Biochemist: The target is 4a-hydroxytetrahydrobiopterin dehydratase from the Terrabacteria group.

Target sequence: MDWEERENPKRLVKTFAFPNFREALDFANRVGALAERENHHPRLTVEWGRVTVEWWTHSAGGVTEKDREMARLTDALLQR

Starting nanobody, numbered sequentially: EVKLVESGGGLVQPGGSLRLSCAASGRTDDIFGMGWYRQTPGKQRDLVAGILLNGYIEYGDSVKGRFTISRDNTKNTVYLQMNSLKPEDTAVYYCAAEVFSHRELRLIDYWGQGTQVTVSS

The two are predicted to dock like this:
Amino acid sequence: MDWEERENPKRLVKTFAFPNFREALDFANRVGALAERENHHPRLTVEWGRVTVEWWTHSAGGVTEKDREMARLTDALLQR
Amino acid sequence: EVKLVESGGGLVQPGGSLRLSCAASGRTDDIFGMGWYRQTPGKQRDLVAGILLNGYIEYGDSVKGRFTISRDNTKNTVYLQMNSLKPEDTAVYYCAAEVFSHRELRLIDYWGQGTQVTVSS
Repeated sequence: MDWEERENPKRLVKTFAFPNFREALDFANRVGALAERENHHPRLTVEWGRVTVEWWTHSAGGVTEKDREMARLTDALLQR
Repeated sequence: EVKLVESGGGLVQPGGSLRLSCAASGRTDDIFGMGWYRQTPGKQRDLVAGILLNGYIEYGDSVKGRFTISRDNTKNTVYLQMNSLKPEDTAVYYCAAEVFSHRELRLIDYWGQGTQVTVSS
């Protein structure tokens, strides 16, 4: 459930589960809207029932405080 | 707080066209998406078209190919071009905005007052 730190590159990774592809894609597009507003963009992998979100700062080659902020905001997208 | 003001509804013959507009005002910096829903009596509001801040567009199945959503350069006004209108398109059309609240850390929906579209011979 928590964000995991992985290497190559150093990054924050979390996988979100959904009932089907449509709901996974809907979430991924909300992450996309967040990325555009914040001008900071993740790697997104969308699969049937699953979205993997990966944050890092390319110019820094790893995780910065902005990435930690984006992770918190990504979690907030699930709240209504 | 976000306020939505719709315009452009009315009476039109089958096969005709209408263009709806929705202007957002207030705290618009946190709008993640805007769009249109419609409701007929006794039914829930159905998605007609939506556009997200990242440019993603979604249409309801019954309007694909006939309706086009767009937005202005500020992204605070959205338009719905409705072509090839059918009696089945008769409904109240509501503008909606999806707003991210940093204070509450959640998405909040705002709705306009609705505008009537009537497609009738």

Structural biologist: Every structure and binding effect here is computed, not measured.

Biochemist: What does F32S do in the binder's CDR1?

Structural biologist: Predicted binding is far weaker, so the starting design remains the incumbent. F32 rests against the target's helical residues A33, L34, R37 and L77. With serine, the binder cannot be placed reliably, probably because such a small, polar side chain cannot cover this largely hydrophobic patch.

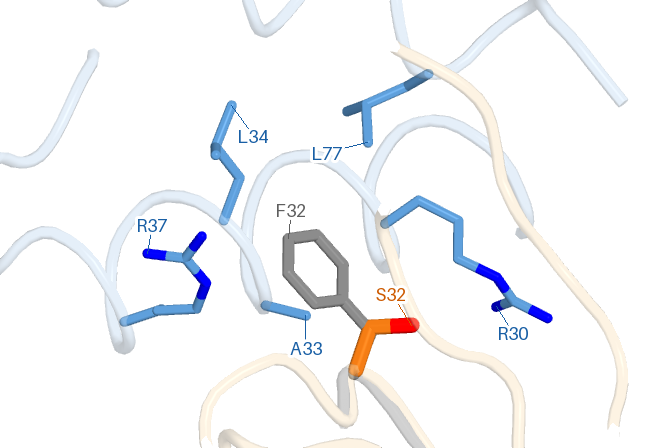
F32S overlaid on the earlier pose near target A33, L34, R37 and L77, with the old side chain gray, the new orange and target residues blue. Dashes in these pictures mark polar contacts in a single prediction; the description keeps to bonds found in a majority of the models.

Biochemist: And F32L at the same position?

Structural biologist: That candidate is far superior by the score and becomes the incumbent. Leucine keeps target A33 and R37 but gives up L34 and L77. Binder F100 now reaches L34 and makes a backbone hydrogen bond to R37, while binder D30 trades its R37 salt bridge for a backbone hydrogen bond. A smaller side chain that is still hydrophobic may let both loops settle better.

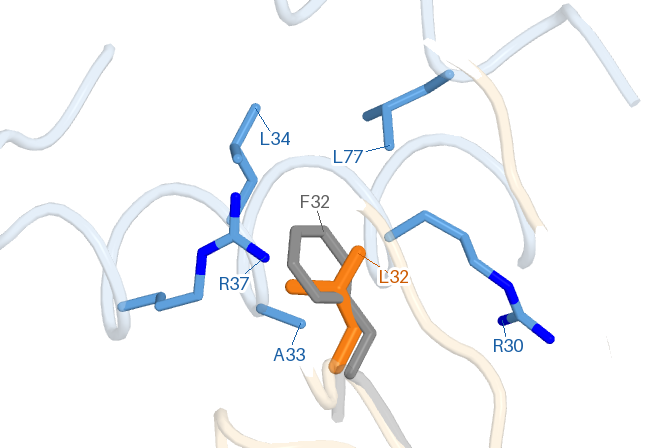
F32L beside target A33, L34, R37 and L77.

Biochemist: With L32 carried forward, how does L107D in CDR3 fare?

Structural biologist: It is expected to hurt badly. L107 lies against target L77 and R80, and its backbone hydrogen-bonds to that of Q79. Aspartate finds no lasting contact, the binder shifts, and its neighbors L105 and R106 lose A76 and R80 respectively. A charge seems poorly suited to this nonpolar contact.

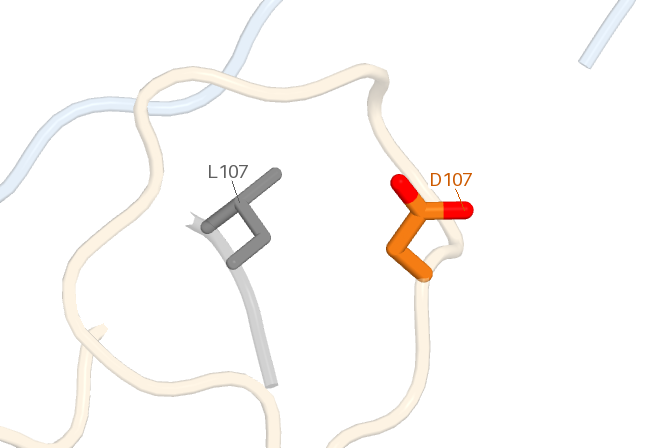
L107D, with the old binder overlaid on the new pose and no target residue near enough to draw.

Biochemist: What about F100L, also in CDR3?

Structural biologist: The predicted effect is positive, and L100 joins L32 in the incumbent. Leucine retains the ring's contacts with target L34, L73, A76 and L77, plus the backbone hydrogen bond to R37. Binder L32 also gains contact with L34, suggesting that the leucines fit together more comfortably on these helices.

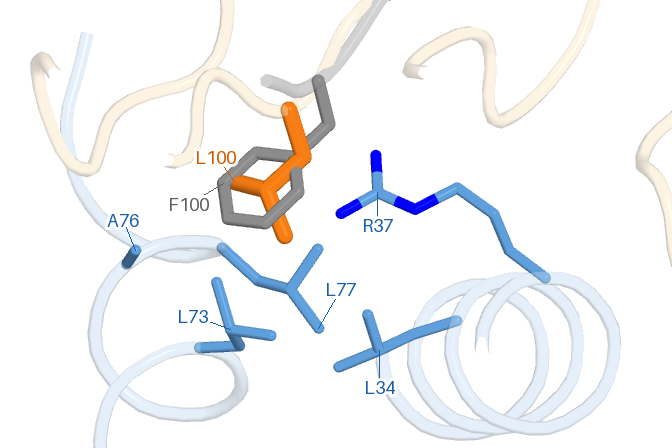
F100L among target L34, R37, L73, A76 and L77.

Biochemist: Further along that loop, what does H102Y change?

Structural biologist: Predicted binding is about the same, so H102 stays. Histidine hydrogen-bonds to target R37 and E38 and touches L73. Tyrosine contacts the same residues but hydrogen-bonds only to E38, so its added packing may offset the lost bond.

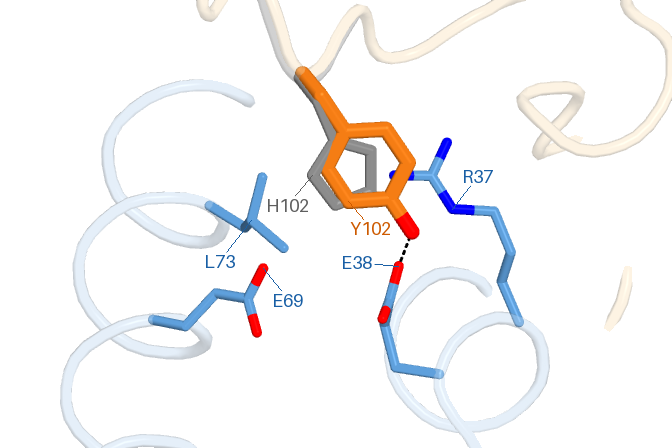
H102Y beside target R37, E38, E69 and L73.

Biochemist: How does E98G in CDR3 compare?

Structural biologist: It is expected to be a much weaker binder. E98 forms salt bridges with target R30 and R80, and the glycine candidate has no dependable predicted placement. Losing the negative charge between those arginines is a likely cause, though glycine could also loosen the loop.

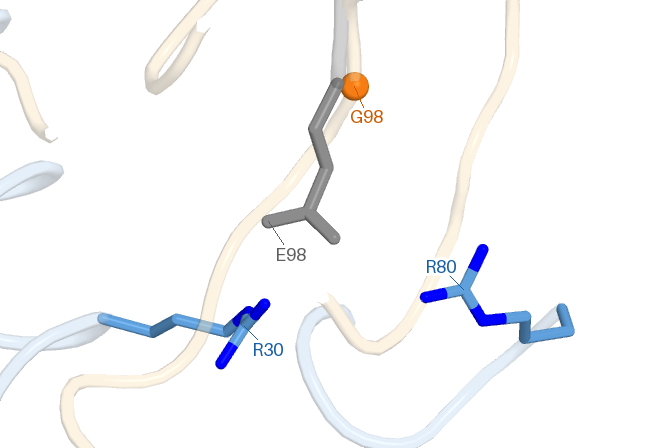
E98G overlaid on the earlier pose, with target R30 and R80.

Biochemist: Back at binder position 102, what about H102N?

Structural biologist: It is roughly level with the incumbent and is not kept. Asparagine preserves the hydrogen bond to target R37 and the contact with L73, but loses E38. Taken with tyrosine, this suggests that neither hydrogen bond is individually essential.

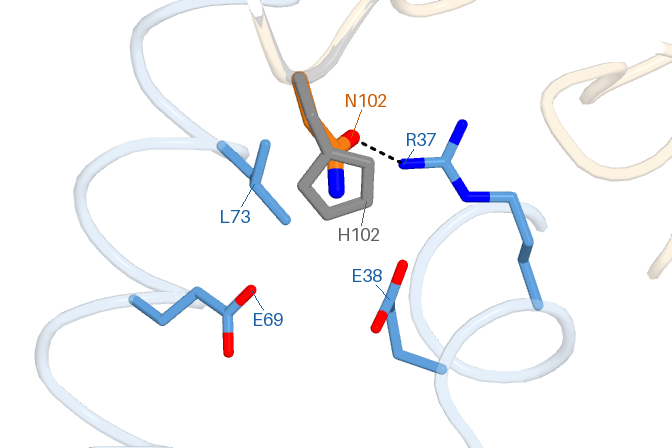
H102N near target R37, E38, E69 and L73.

Biochemist: Turning to CDR2, what does L53D do?

Structural biologist: The predicted effect is negative. L53 leans on target A33 and R37, whereas aspartate only grazes R37 despite their opposite charges. Binder L52 gains A33, but L32 loses R37 and N54 loses its hydrogen bonds to target N29. Leucine's nonpolar bulk apparently helps hold its neighbors in place.

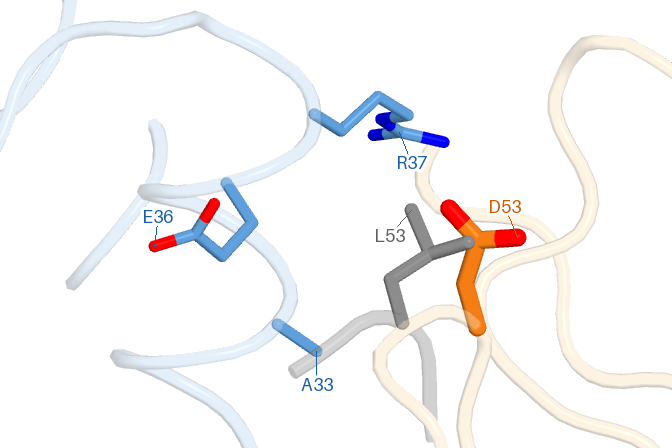
L53D beside target A33, E36 and R37.

Biochemist: And the neighboring substitution N54D?

Structural biologist: Predicted binding is weaker. N54 hydrogen-bonds to both the side chain and backbone of target N29 and sits against G32 and A33. Aspartate loses those bonds and contacts A33 and E36 instead. It lacks the amide's hydrogen-bond donor, and its charge may be unfavorable beside E36.

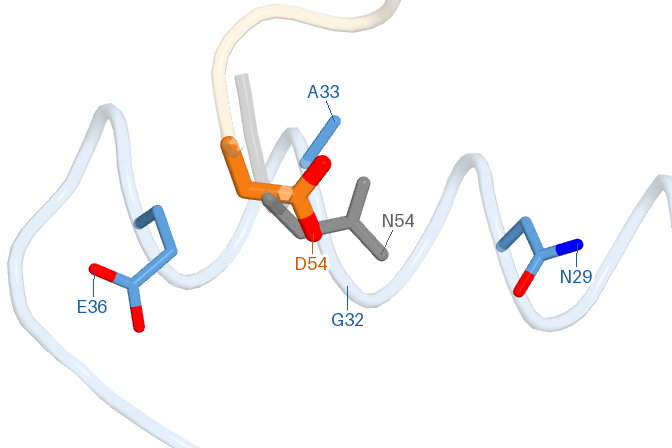
N54D with target N29, G32, A33 and E36.

Biochemist: What happens with D30G in CDR1?

Structural biologist: The predicted effect is neutral, and D30 stays. In the incumbent, this residue holds target R37 through a backbone hydrogen bond, which glycine makes too.

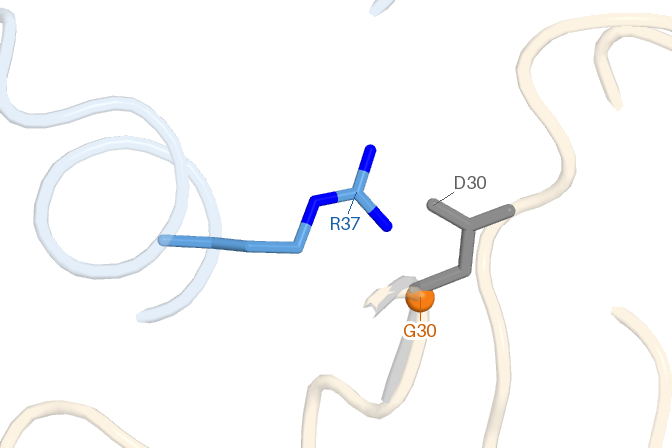
D30G beside target R37.

Biochemist: How about Y56F in CDR2?

Structural biologist: It is about even by the score, so Y56 remains. Either ring rests on target N29, suggesting that the hydroxyl adds little. Binder L52 loses contact with target R30 at no evident cost.

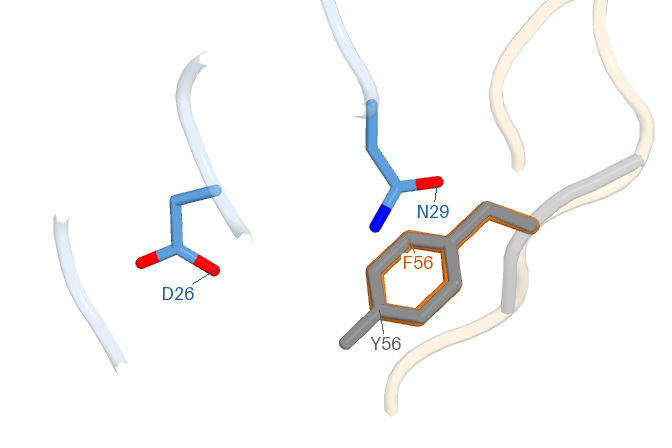
Y56F near target D26 and N29.

Biochemist: What does L107I do in CDR3?

Structural biologist: Predicted binding is essentially unchanged, and leucine stays. Isoleucine preserves the contacts with target L77 and R80 and the backbone pairing with Q79, as suits a similar hydrophobic side chain. Binder E98 loses its salt bridge to R80, so that particular link may be dispensable.

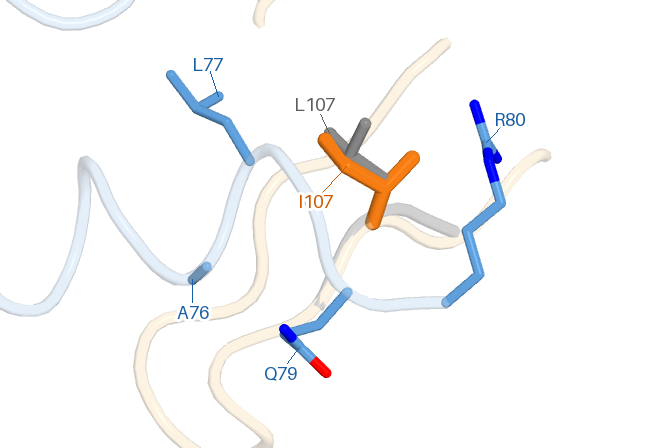
L107I among target A76, L77, Q79 and R80.

Biochemist: And D30F in CDR1?

Structural biologist: This candidate roughly ties with the incumbent, which stands. The backbone hydrogen bond to target R37 persists, and the ring finds no partner. Elsewhere, binder H102 gains E69 but loses its bond to R37, and L100 loses L34, with little net effect.

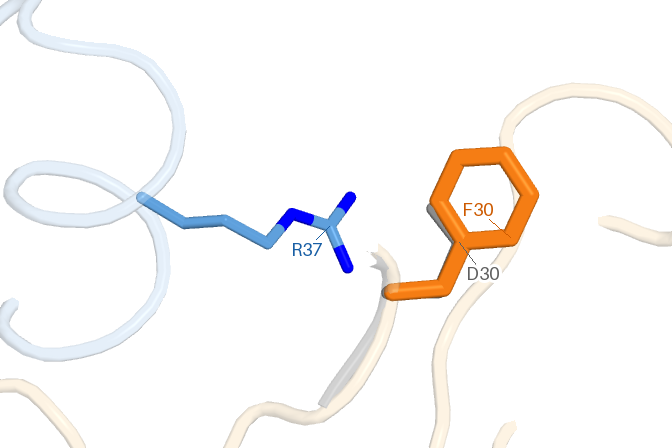
D30F next to target R37.

Biochemist: How does L53T fare in CDR2?

Structural biologist: It is inferior by the score. Threonine replaces leucine's packing against target A33 and R37 with a hydrogen bond to the A33 backbone. Despite some new contacts elsewhere, binder N54 loses a hydrogen bond to N29 and H102 loses its bond to R37. As with aspartate, a shorter polar group seems a poor replacement for leucine.

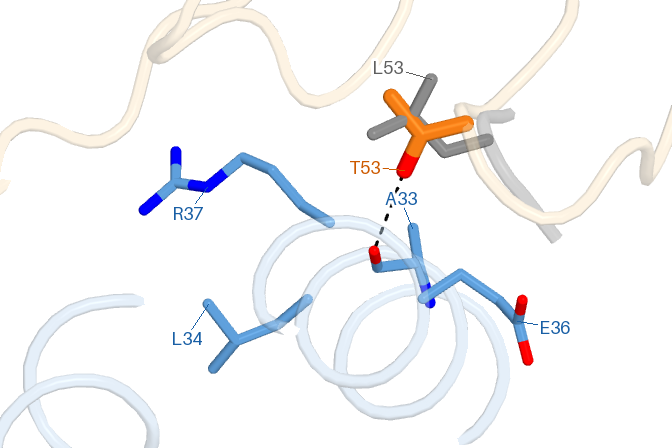
L53T beside target A33, L34, E36 and R37.

Biochemist: What about H102F in CDR3?

Structural biologist: No real change is predicted, so histidine is retained. Phenylalanine touches target E38 and L73 without histidine's hydrogen bonds. Contact with L73 is common to every residue tried here and may matter more than the polar links.

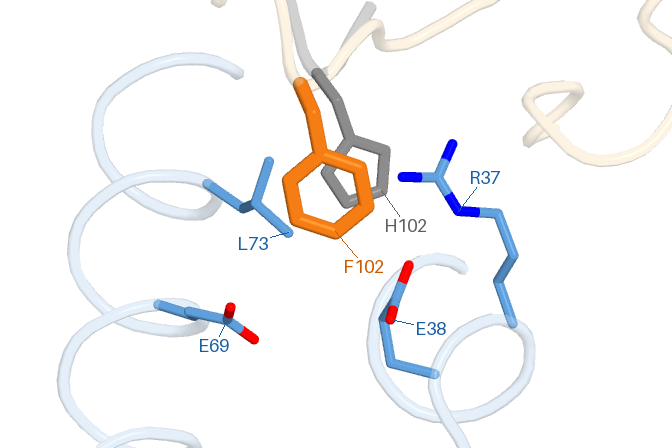
H102F with target R37, E38, E69 and L73.

Biochemist: What is the effect of N54R in CDR2?

Structural biologist: It is expected to hurt greatly. Arginine forms a salt bridge with target E36 but abandons the N29 hydrogen bonds and the close approach to G32 and A33. The new charge pair apparently cannot replace the fit of a compact amide.

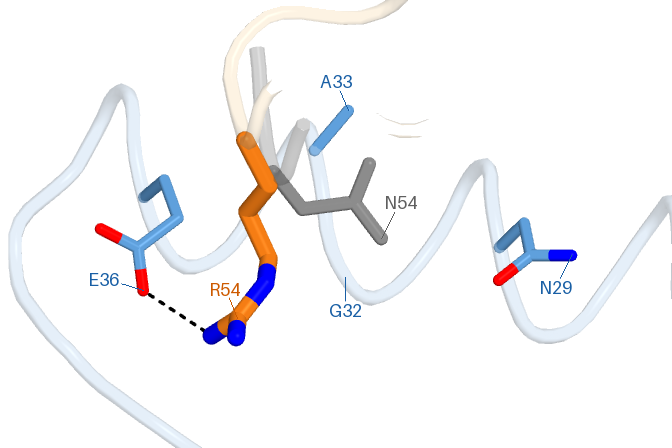
N54R near target N29, G32, A33 and E36.

Biochemist: And D30W in CDR1?

Structural biologist: Predicted binding stays about level, and the substitution is not adopted. Tryptophan keeps just the backbone hydrogen bond to target R37, like aspartate, glycine and phenylalanine. Side-chain size seems to matter little here.

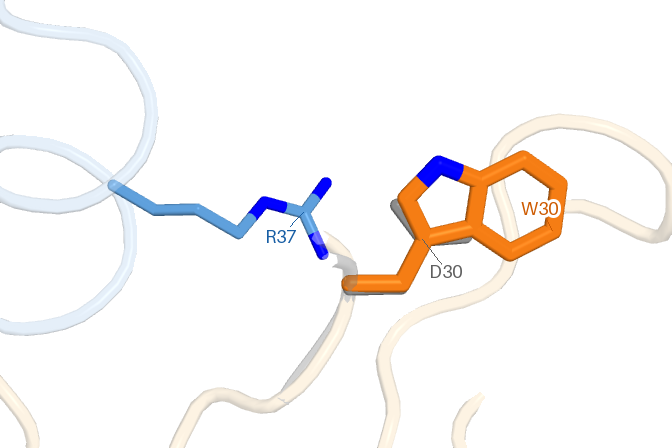
D30W alongside target R37.

Biochemist: How does L107N in CDR3 compare?

Structural biologist: It is far inferior by the score. The binder moves, and asparagine merely brushes target A17, leaving L77, Q79 and R80. Binder L105 loses A76, and E98 loses its R80 salt bridge. Since neutral asparagine suffers like aspartate while isoleucine is tolerated, lost hydrophobicity is a likelier explanation than charge alone.

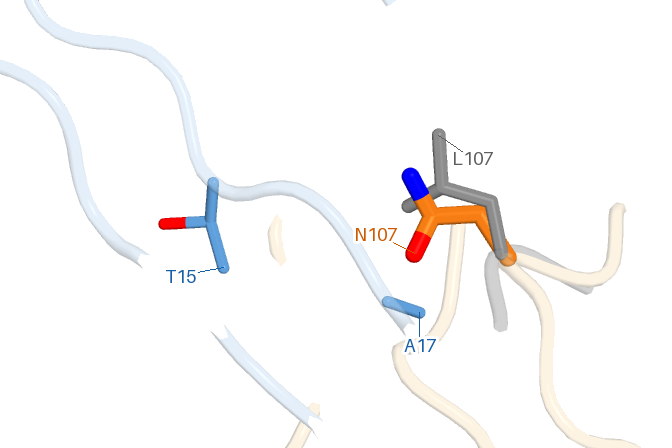
L107N, with the old binder overlaid on the new pose, near target T15 and A17.

Biochemist: What does N54L do in CDR2?

Structural biologist: It is expected to be a weaker binder. Leucine touches target G32 and E36, but its side chain cannot hydrogen-bond to N29. Acidic, basic and hydrophobic replacements all lose those bonds and all fall behind, which points to the amide's importance.

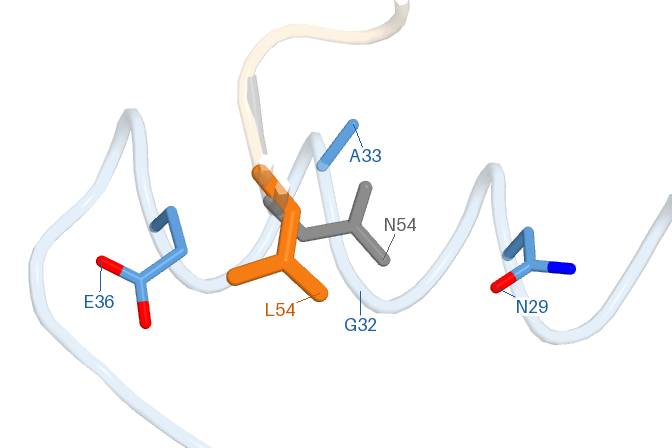
N54L beside target N29, G32, A33 and E36.

Biochemist: Which candidate is best overall?

Structural biologist: The one carrying F32L and F100L. Its predicted binding is far stronger than the starting design's, and its interface is modelled with confidence.

Final sequence: EVKLVESGGGLVQPGGSLRLSCAASGRTDDILGMGWYRQTPGKQRDLVAGILLNGYIEYGDSVKGRFTISRDNTKNTVYLQMNSLKPEDTAVYYCAAEVLSHRELRLIDYWGQGTQVTVSS

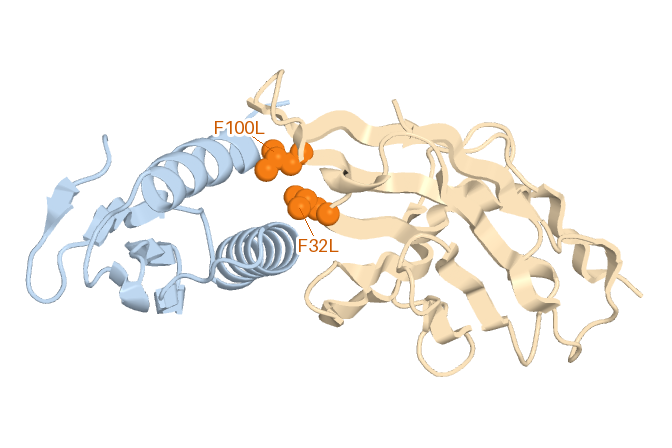
The final complex, with the target pale blue, the binder pale orange and the F32L and F100L side chains as orange spheres.

Biochemist: So what does this target want from a binder?

Structural biologist: The predictions favor medium-sized hydrophobic side chains against the helical surface formed by target A33, L34, L73, A76 and L77. That means leucine over phenylalanine at binder positions 32 and 100, leucine at 53, and leucine or isoleucine at 107. Around that core, they favor asparagine at 54 to hydrogen-bond with target N29, and glutamate at 98 facing target R30 and R80.

Binder positions 30 and 102 tolerate varied side chains, and 56 accepts phenylalanine as well as tyrosine. The predictions argue against small polar or charged residues at 32, 53 and 107, against glycine at 98, and against giving up the amide at 54, even for a new salt bridge.